Reshaping a minibinder against an Escherichia DUF669 domain-containing protein

Target sequence: MLFTSFSGSLVSRIPGAVQGARFIEFSGESDDGRKIQYLSVCVQKNDGTENKFGASIIHAMMGCTGIGQLTQHMVSVSKYVAPEFHGKKIGLVLQKVLTTNRKTGADGYQMEIRIPFIAETGQTLKEKAEGKKPETVANMVSTLKDKDNRRKNVNPNHTDDPGYWQYGSDSF

Starting minibinder: MKNYIFSKAFLKAGKKYLKENGATTEDEIADTLEEFFKKKMGPNSSEKAFFYFLMMFAEEFDLDI

Computed backbone of the complex, before any changes:
Amino acid sequence: MLFTSFSGSLVSRIPGAVQGARFIEFSGESDDGRKIQYLSVCVQKNDGTENKFGASIIHAMMGCTGIGQLTQHMVSVSKYVAPEFHGKKIGLVLQKVLTTNRKTGADGYQMEIRIPFIAETGQTLKEKAEGKKPETVANMVSTLKDKDNRRKNVNPNHTDDPGYWQYGSDSF
Amino acid sequence: MKNYIFSKAFLKAGKKYLKENGATTEDEIADTLEEFFKKKMGPNSSEKAFFYFLMMFAEEFDLDI
């Protein structure tokens, strides 16, 4: 249940565009055998413009794993991956985001990547660049709260969520 | 991998710029910080450096994005 950090291997998937928005989706297994699914990072908004925070998360993940560039590789008809992430060890701080299903009005949640870190050292990229000991991840995990997007009024012109979430379960 | 280092003074200047411009949504914050970054670093600033700045900014100020 208290799955607010992850250190392990990831597999990526690049689903087709959702109303113009583009995502990179991650699944993986932590070193202690826990599994995660449906970690989605929006990289292009539905108006075709870049999602800059999504891009910053992807670039931070690349920095934490030593990946210099990503490619898109077709593994079957209409199925694409970014193979550079496969087999790489990475740390992730995860946040539960409470949402409301737009079709049903039901409450649910998604897991989102809060910050990547270097699995081998526990450092964020900021800590590595500054030559500091790994402190940020532990502090964040101890204080991180669920993000409640259920009650906020949102501009109806903003990009929608990727069209999936989990109902009722905290298990990965 | 290139290491990017941004001083606390530089990060605080970015935060002040956000406040002066009234940026509140994630899109507003990202766009306003990109404007700030380009003003400080010049028109040939690295896109990669900006994305690292954005991530380190979020870490420094505990942005819930």

All structures and binding effects described here are computed predictions, not measurements.

1. Problem: In the binder's second helix, A30 rests against target K52 and F53; in its third, E47 lies near the like-charged target E50. What follows from A30P with E47R? Solution: The pair is predicted to be highly damaging and is dropped. No reliable complex emerges. Proline tends to disrupt helices, making it the likelier culprit, though this step cannot separate the swaps.

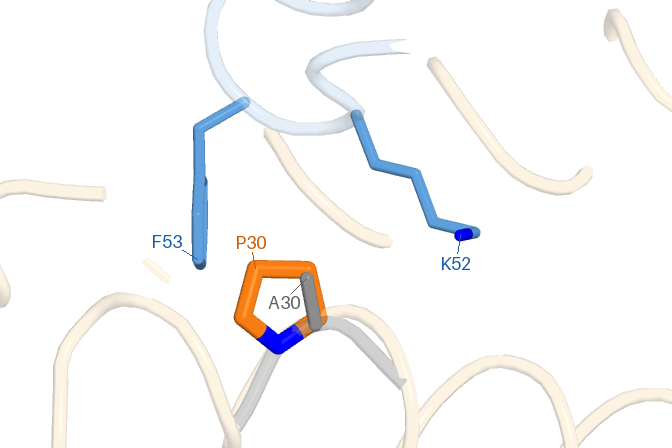
A30P overlaid on the earlier pose beside target K52 and F53, with the old side chain gray, the new one orange and target residues blue. Each close-up shows one of several predicted models, with close polar atoms joined by dashes; the text follows the consensus of the predictions, so the two can differ.

2. Problem: Binder L54, in the third helix, touches target K52, F53 and S56. How does L54F fare? Solution: The variant is expected to be a much weaker binder, so leucine stays. Phenylalanine reaches the same residues, but binder I29 loses target F53 and binder I65 loses its backbone hydrogen bond to target K147. The bulky ring probably displaces its neighbors.

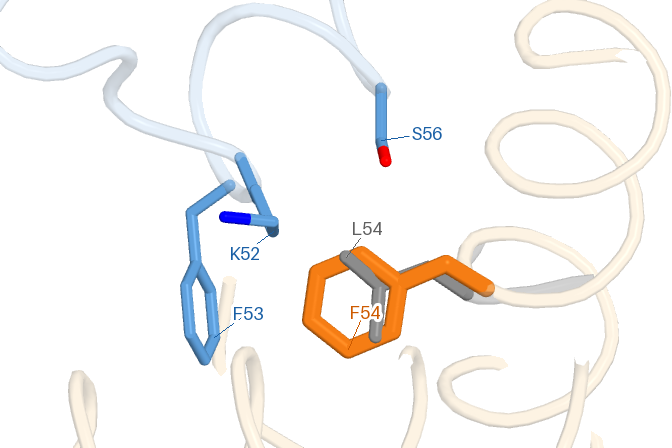
L54F with target K52, F53 and S56.

3. Problem: One turn earlier, binder F51 lies across target E50, K52, A55, S56 and H59. What does F51Q do? Solution: This swap is expected to hurt badly and is discarded. Glutamine hydrogen-bonds to the backbone of target S56 and still touches A55 and H59, but gives up E50 and K52. The polar bond apparently cannot replace a broad aromatic surface.

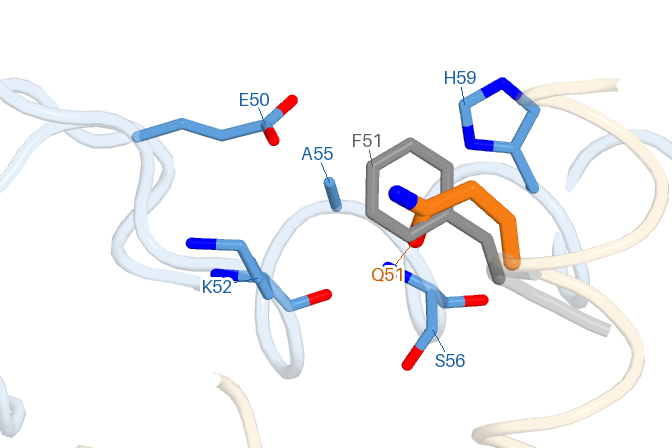
F51Q with target E50, K52, A55, S56 and H59.

4. Problem: Binder E59, in the third helix, hydrogen-bonds to target T124 and T136, touches I115 and K126, and sits near the acidic E127. The binder's last residue, I65, touches target F53 and makes a backbone hydrogen bond to K147. What about E59D with I65D? Solution: Together they are predicted to be severely damaging, and neither is kept. The binder's placement becomes uncertain. Aspartate may be too short for the threonines, too polar for F53, or both.

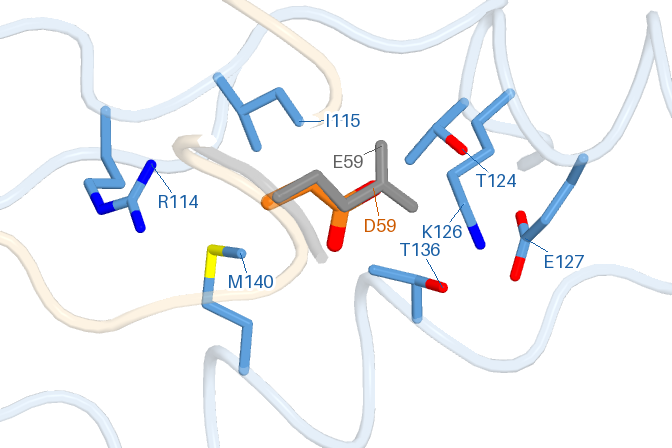
E59D with target residues including I115, T124, K126 and T136.

5. Problem: Binder F51 covers the target patch from E50 to H59, while M56, on the same binder helix, leans on target K126. What is the effect of F51Y plus M56Q? Solution: A weaker binder is expected, and the pair is set aside. Y51 hydrogen-bonds to target E50 but leaves K52. Q56 still touches target K126, yet binder E59 loses its contact with that lysine and E60 its salt bridge. This disturbance may outweigh new contacts from binder I5 and F6 to target E130 and K126, respectively.

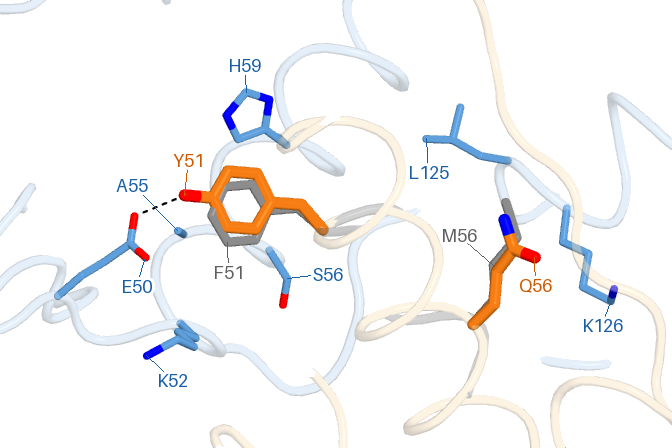
F51Y and M56Q with target residues including E50, H59 and K126.

6. Problem: Binder A30 presents a single methyl group to target K52 and F53. How does A30I turn out? Solution: The swap is expected to hurt greatly, so alanine remains. With no dependable model of the complex, the reason is tentative: there may be no room for a larger, branched side chain.

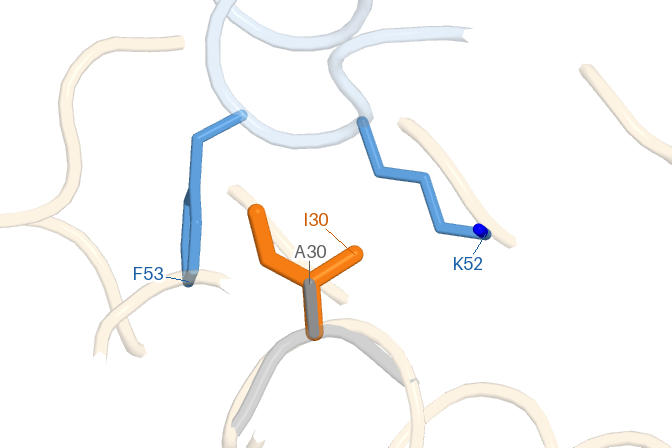
A30I overlaid on the earlier pose, with target K52 and F53.

7. Problem: Binder E47 sits close to target E50. What does E47R do alone? Solution: It is predicted to be advantageous, and this variant becomes the best design so far. R47 forms a salt bridge with target E50. Turning repulsion into attraction likely outweighs the lost backbone hydrogen bond between binder I65 and target K147. The result also points to proline as the trouble in step 1.

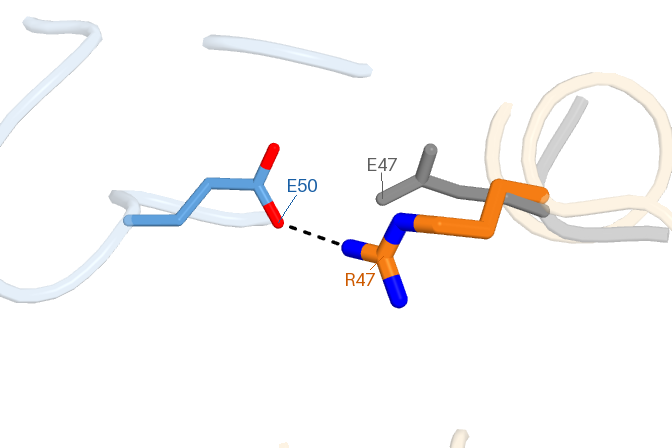
E47R with target E50.

8. Problem: In the binder's second helix, D27 forms a salt bridge with target K45, and A30 meets target K52 and F53. What happens with D27R and A30I? Solution: The combination is predicted to be very damaging and is rejected. It yields no trustworthy pose. Arginine could repel target K45, but A30I had a similar effect alone, so the cost of D27R is unknown.

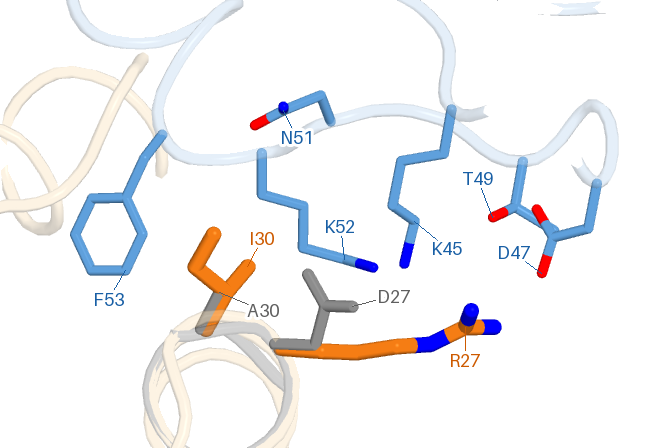
A30I and D27R overlaid on the earlier pose, with target residues including K45, K52 and F53.

9. Problem: Binder L54 contacts target K52, F53 and S56, and its neighbor M55 contacts target I57, A60 and I115. How do L54V and M55Y fare together? Solution: They are expected to hurt and are not carried forward. V54 lets go of target K52, while Y55 trades I57 for P116 and L125. Binder D64 gains a salt bridge to target K147, but the hydrogen bonds from binder E59 to target T136 and binder D64 to target Q95 vanish. Tyrosine may fit this greasy patch less well than flexible methionine, though neither swap is isolated.

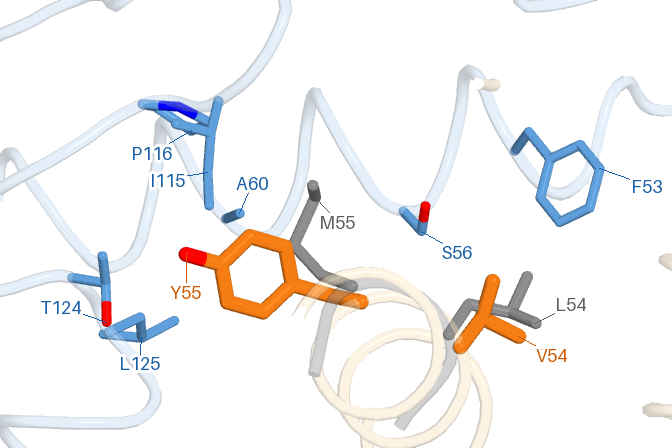
M55Y and L54V with target residues including F53, A60, I115 and P116.

10. Problem: In the third helix, binder F50 lies against target K52, and binder E59 hydrogen-bonds to target T124 and T136. What comes of F50M with E59R? Solution: A far weaker binder is expected, so both swaps are dropped. No credible docking is found. Removing the ring from target K52 and bringing a positive charge toward target K126 are both plausible causes.

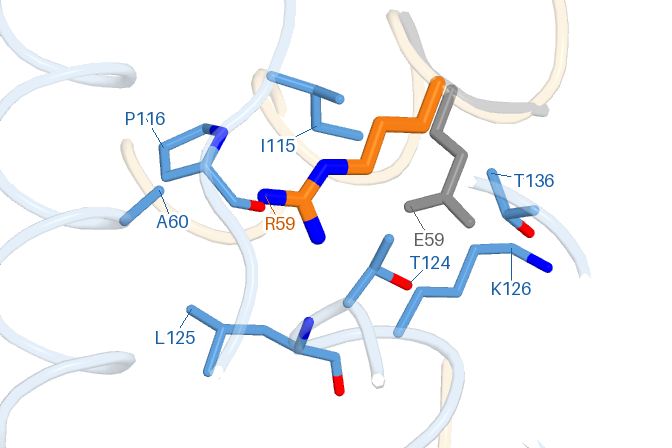
E59R overlaid on the earlier pose, with target residues including T124, K126 and T136.

11. Problem: Binder A30 touches target K52 and F53. In the binder's tail, D64 hydrogen-bonds to target Q95 and meets K147 through packing and a backbone hydrogen bond. What do A30S and D64E do? Solution: The pair is predicted to be tolerated, with no clear gain, and the best design so far is unchanged. S30 keeps both contacts, probably because it is small. E64 retains target Q95 but loses K147, while binder I65 picks up target I57.

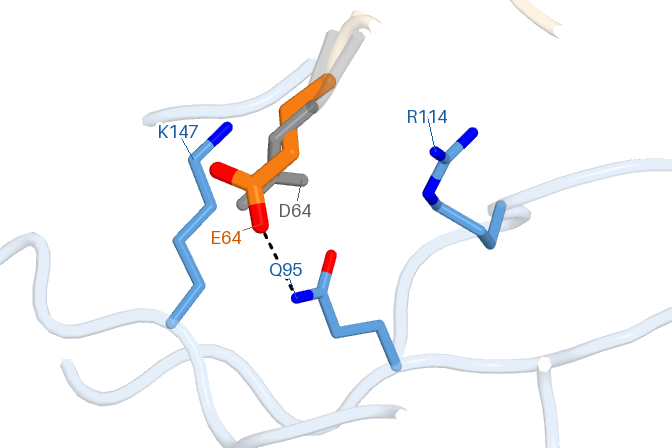
D64E with target Q95, R114 and K147.

12. Problem: Binder E59 packs against target I115 and K126 and hydrogen-bonds to T124 and T136. What is the result of E59Y? Solution: It is predicted to be strongly damaging, and glutamate stays. Tyrosine touches target I115, T136 and M140 but makes neither hydrogen bond. Binder E60, L63 and D64 also lose their polar links to target K126, R114 and Q95, respectively. Glutamate therefore seems to anchor this whole end of the binder.

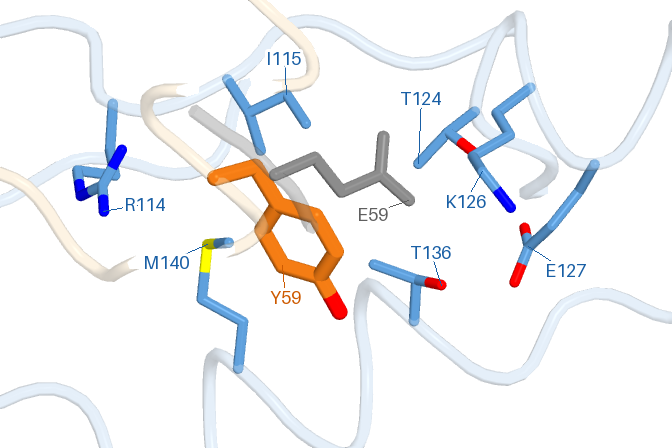
E59Y with target residues including I115, T124, T136 and M140.

13. Problem: Binder D27 forms a salt bridge with target K45, and binder E60, in the third helix, forms one with target K126. What follows from D27A plus E60A? Solution: These swaps are expected to hurt substantially and are discarded. Each alanine only grazes its lysine. Losing both charge pairs likely explains the drop, although their individual shares are unknown.

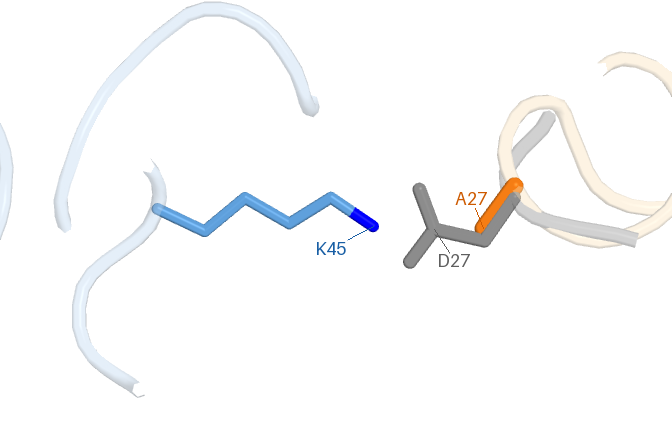
D27A with target K45.

14. Problem: Binder M56 nestles against target L125 and K126. How does M56Q fare by itself? Solution: The variant is expected to bind much more weakly, so methionine is retained. Its pose cannot be established with confidence. A polar amide probably suits the leucine and the lysine's hydrocarbon stem poorly, which may also explain step 5.

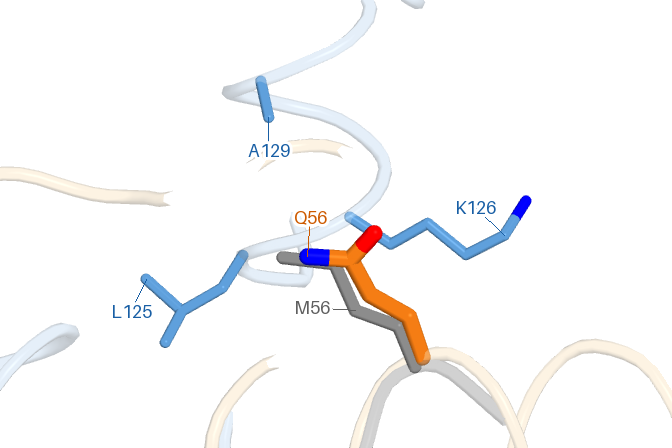
M56Q overlaid on the earlier pose, with target L125, K126 and A129.

15. Problem: Binder F51 spans target E50, K52, A55, S56 and H59, and the adjacent binder Y52 touches target H59 and L125. What do F51Y and Y52F bring? Solution: A stronger binder is expected, and both swaps enter the best design so far. Y51 leaves target K52 but keeps its other contacts and hydrogen-bonds to E50. F52 sits on target L125 and A129, while binder K48 now touches target H59 and hydrogen-bonds to the backbone of G68. Plausibly each ring now matches the polarity of its surroundings, though the credit cannot be divided.

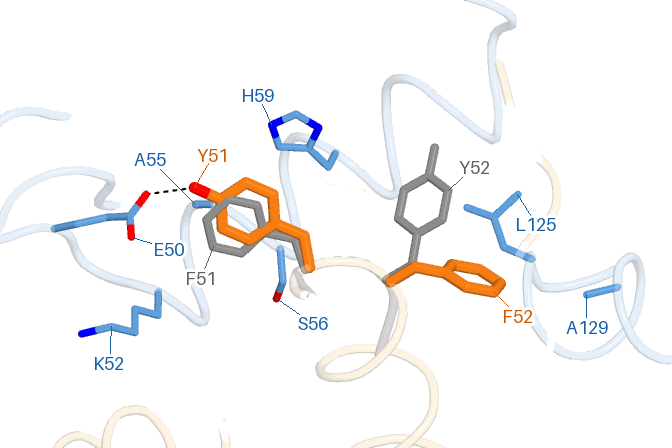
F51Y and Y52F with target residues including E50, H59, L125 and A129.

16. Problem: The ring of binder F50 rests on target K52. What does F50L do? Solution: The swap is predicted to be highly damaging and is left out. No convincing complex forms in the model. Leucine remains hydrophobic, so the flat aromatic face, which can attract a lysine's positive charge, may be what matters. That would also fit step 10.

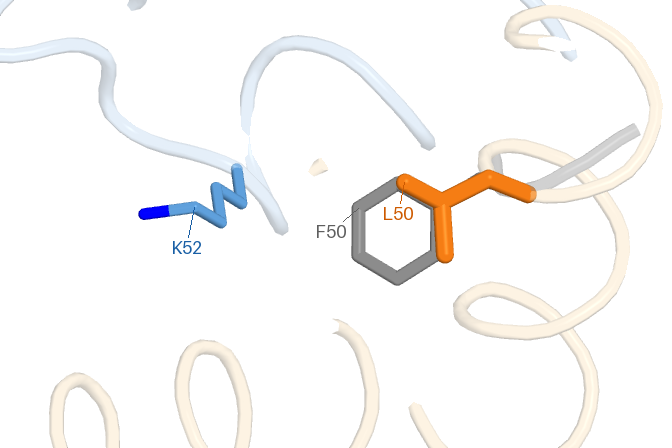
F50L overlaid on the earlier pose, with target K52.

17. Problem: Binder L54 touches target K52, F53 and S56, and binder D64 now rests against target K147. How do L54V and D64N turn out? Solution: The pair is expected to help and joins the best design so far. V54 keeps target F53 and S56, and N64 hydrogen-bonds to target Q95. Binder E26 gains a salt bridge to target K147, binder I65 reaches target I57, and binder K8 no longer lies near the like-charged target K132, though binder E60 packs less against K126. Smaller valine may let its neighbors settle, but it also appeared in step 9 and is never tested alone.

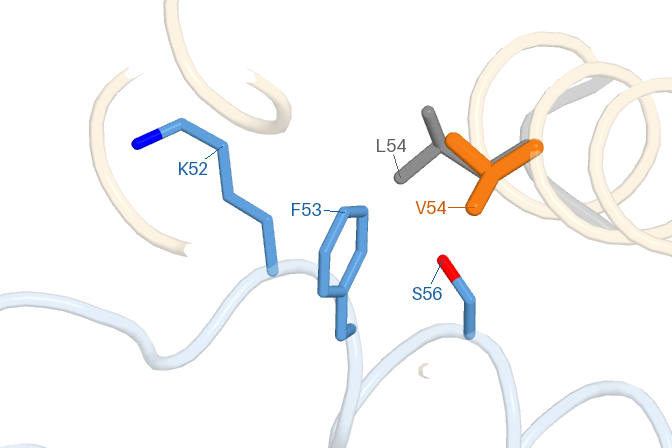
L54V with target K52, F53 and S56.

18. Problem: Binder D31, in the second helix, forms a salt bridge with target K52, and binder V54 contacts target F53 and S56. What happens with D31R and V54T? Solution: The swaps are expected to hurt severely, and neither is adopted. The model offers no secure pose. Arginine could repel target K52, and threonine would put a hydroxyl against the F53 ring; either might be responsible.

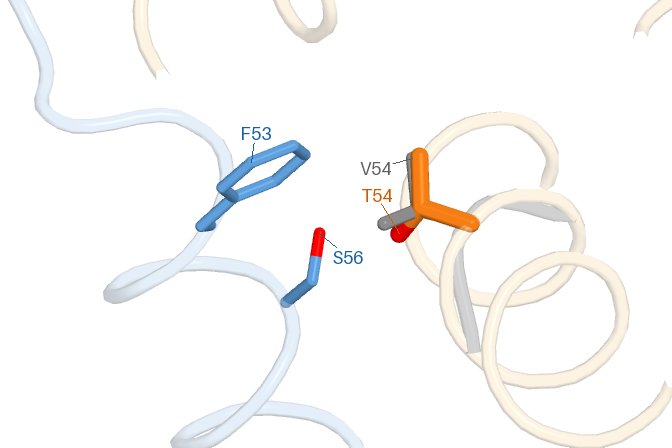
V54T overlaid on the earlier pose, with target F53 and S56.

The overall best design comes from step 17 and carries E47R, F51Y, Y52F, L54V and D64N. It has a confidently modelled interface and is expected to be a much stronger binder than the start.

Final sequence: MKNYIFSKAFLKAGKKYLKENGATTEDEIADTLEEFFKKKMGPNSSRKAFYFFVMMFAEEFDLNI

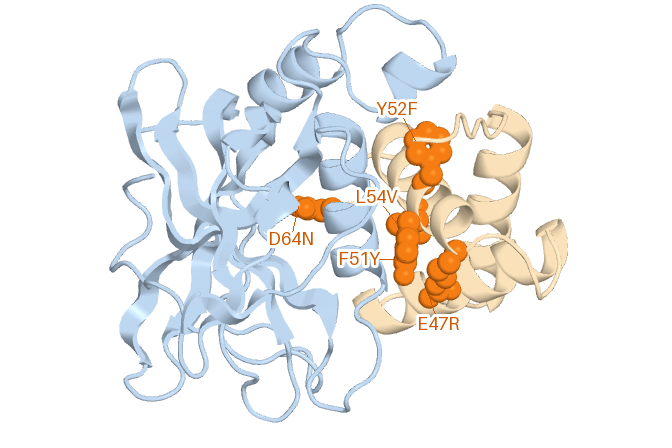
The final complex, with the target pale blue, the binder pale orange and side chains that differ from the start as orange spheres.

For this target, the predictions favor a nonpolar center on the binder's third helix. That means phenylalanine at binder position 50 against target K52, an aromatic ring at 51 across target A55, S56 and H59, and methionines at 55 and 56 toward target I57 and K126, respectively. Binder position 54, beside target F53, suits a modest aliphatic side chain, and position 30 a very small one. The favored Y51 with F52, and V54 with N64, are supported only as pairs.

Around that center, the predictions favor matching charges: binder R47 opposite target E50, and acidic binder residues facing target lysines, notably D27 at K45, D31 and E34 at K52, and E60 at K126. Binder E59 appears to need its reach and hydrogen bonds to target T124 and T136, while position 64 accepts several polar partners for target Q95. The changes to avoid are proline or isoleucine at binder position 30, a ring at 54, loss of the rings at 50 or 51, glutamine at 56, replacement of E59, and removal of the acids at 27 and 60 together.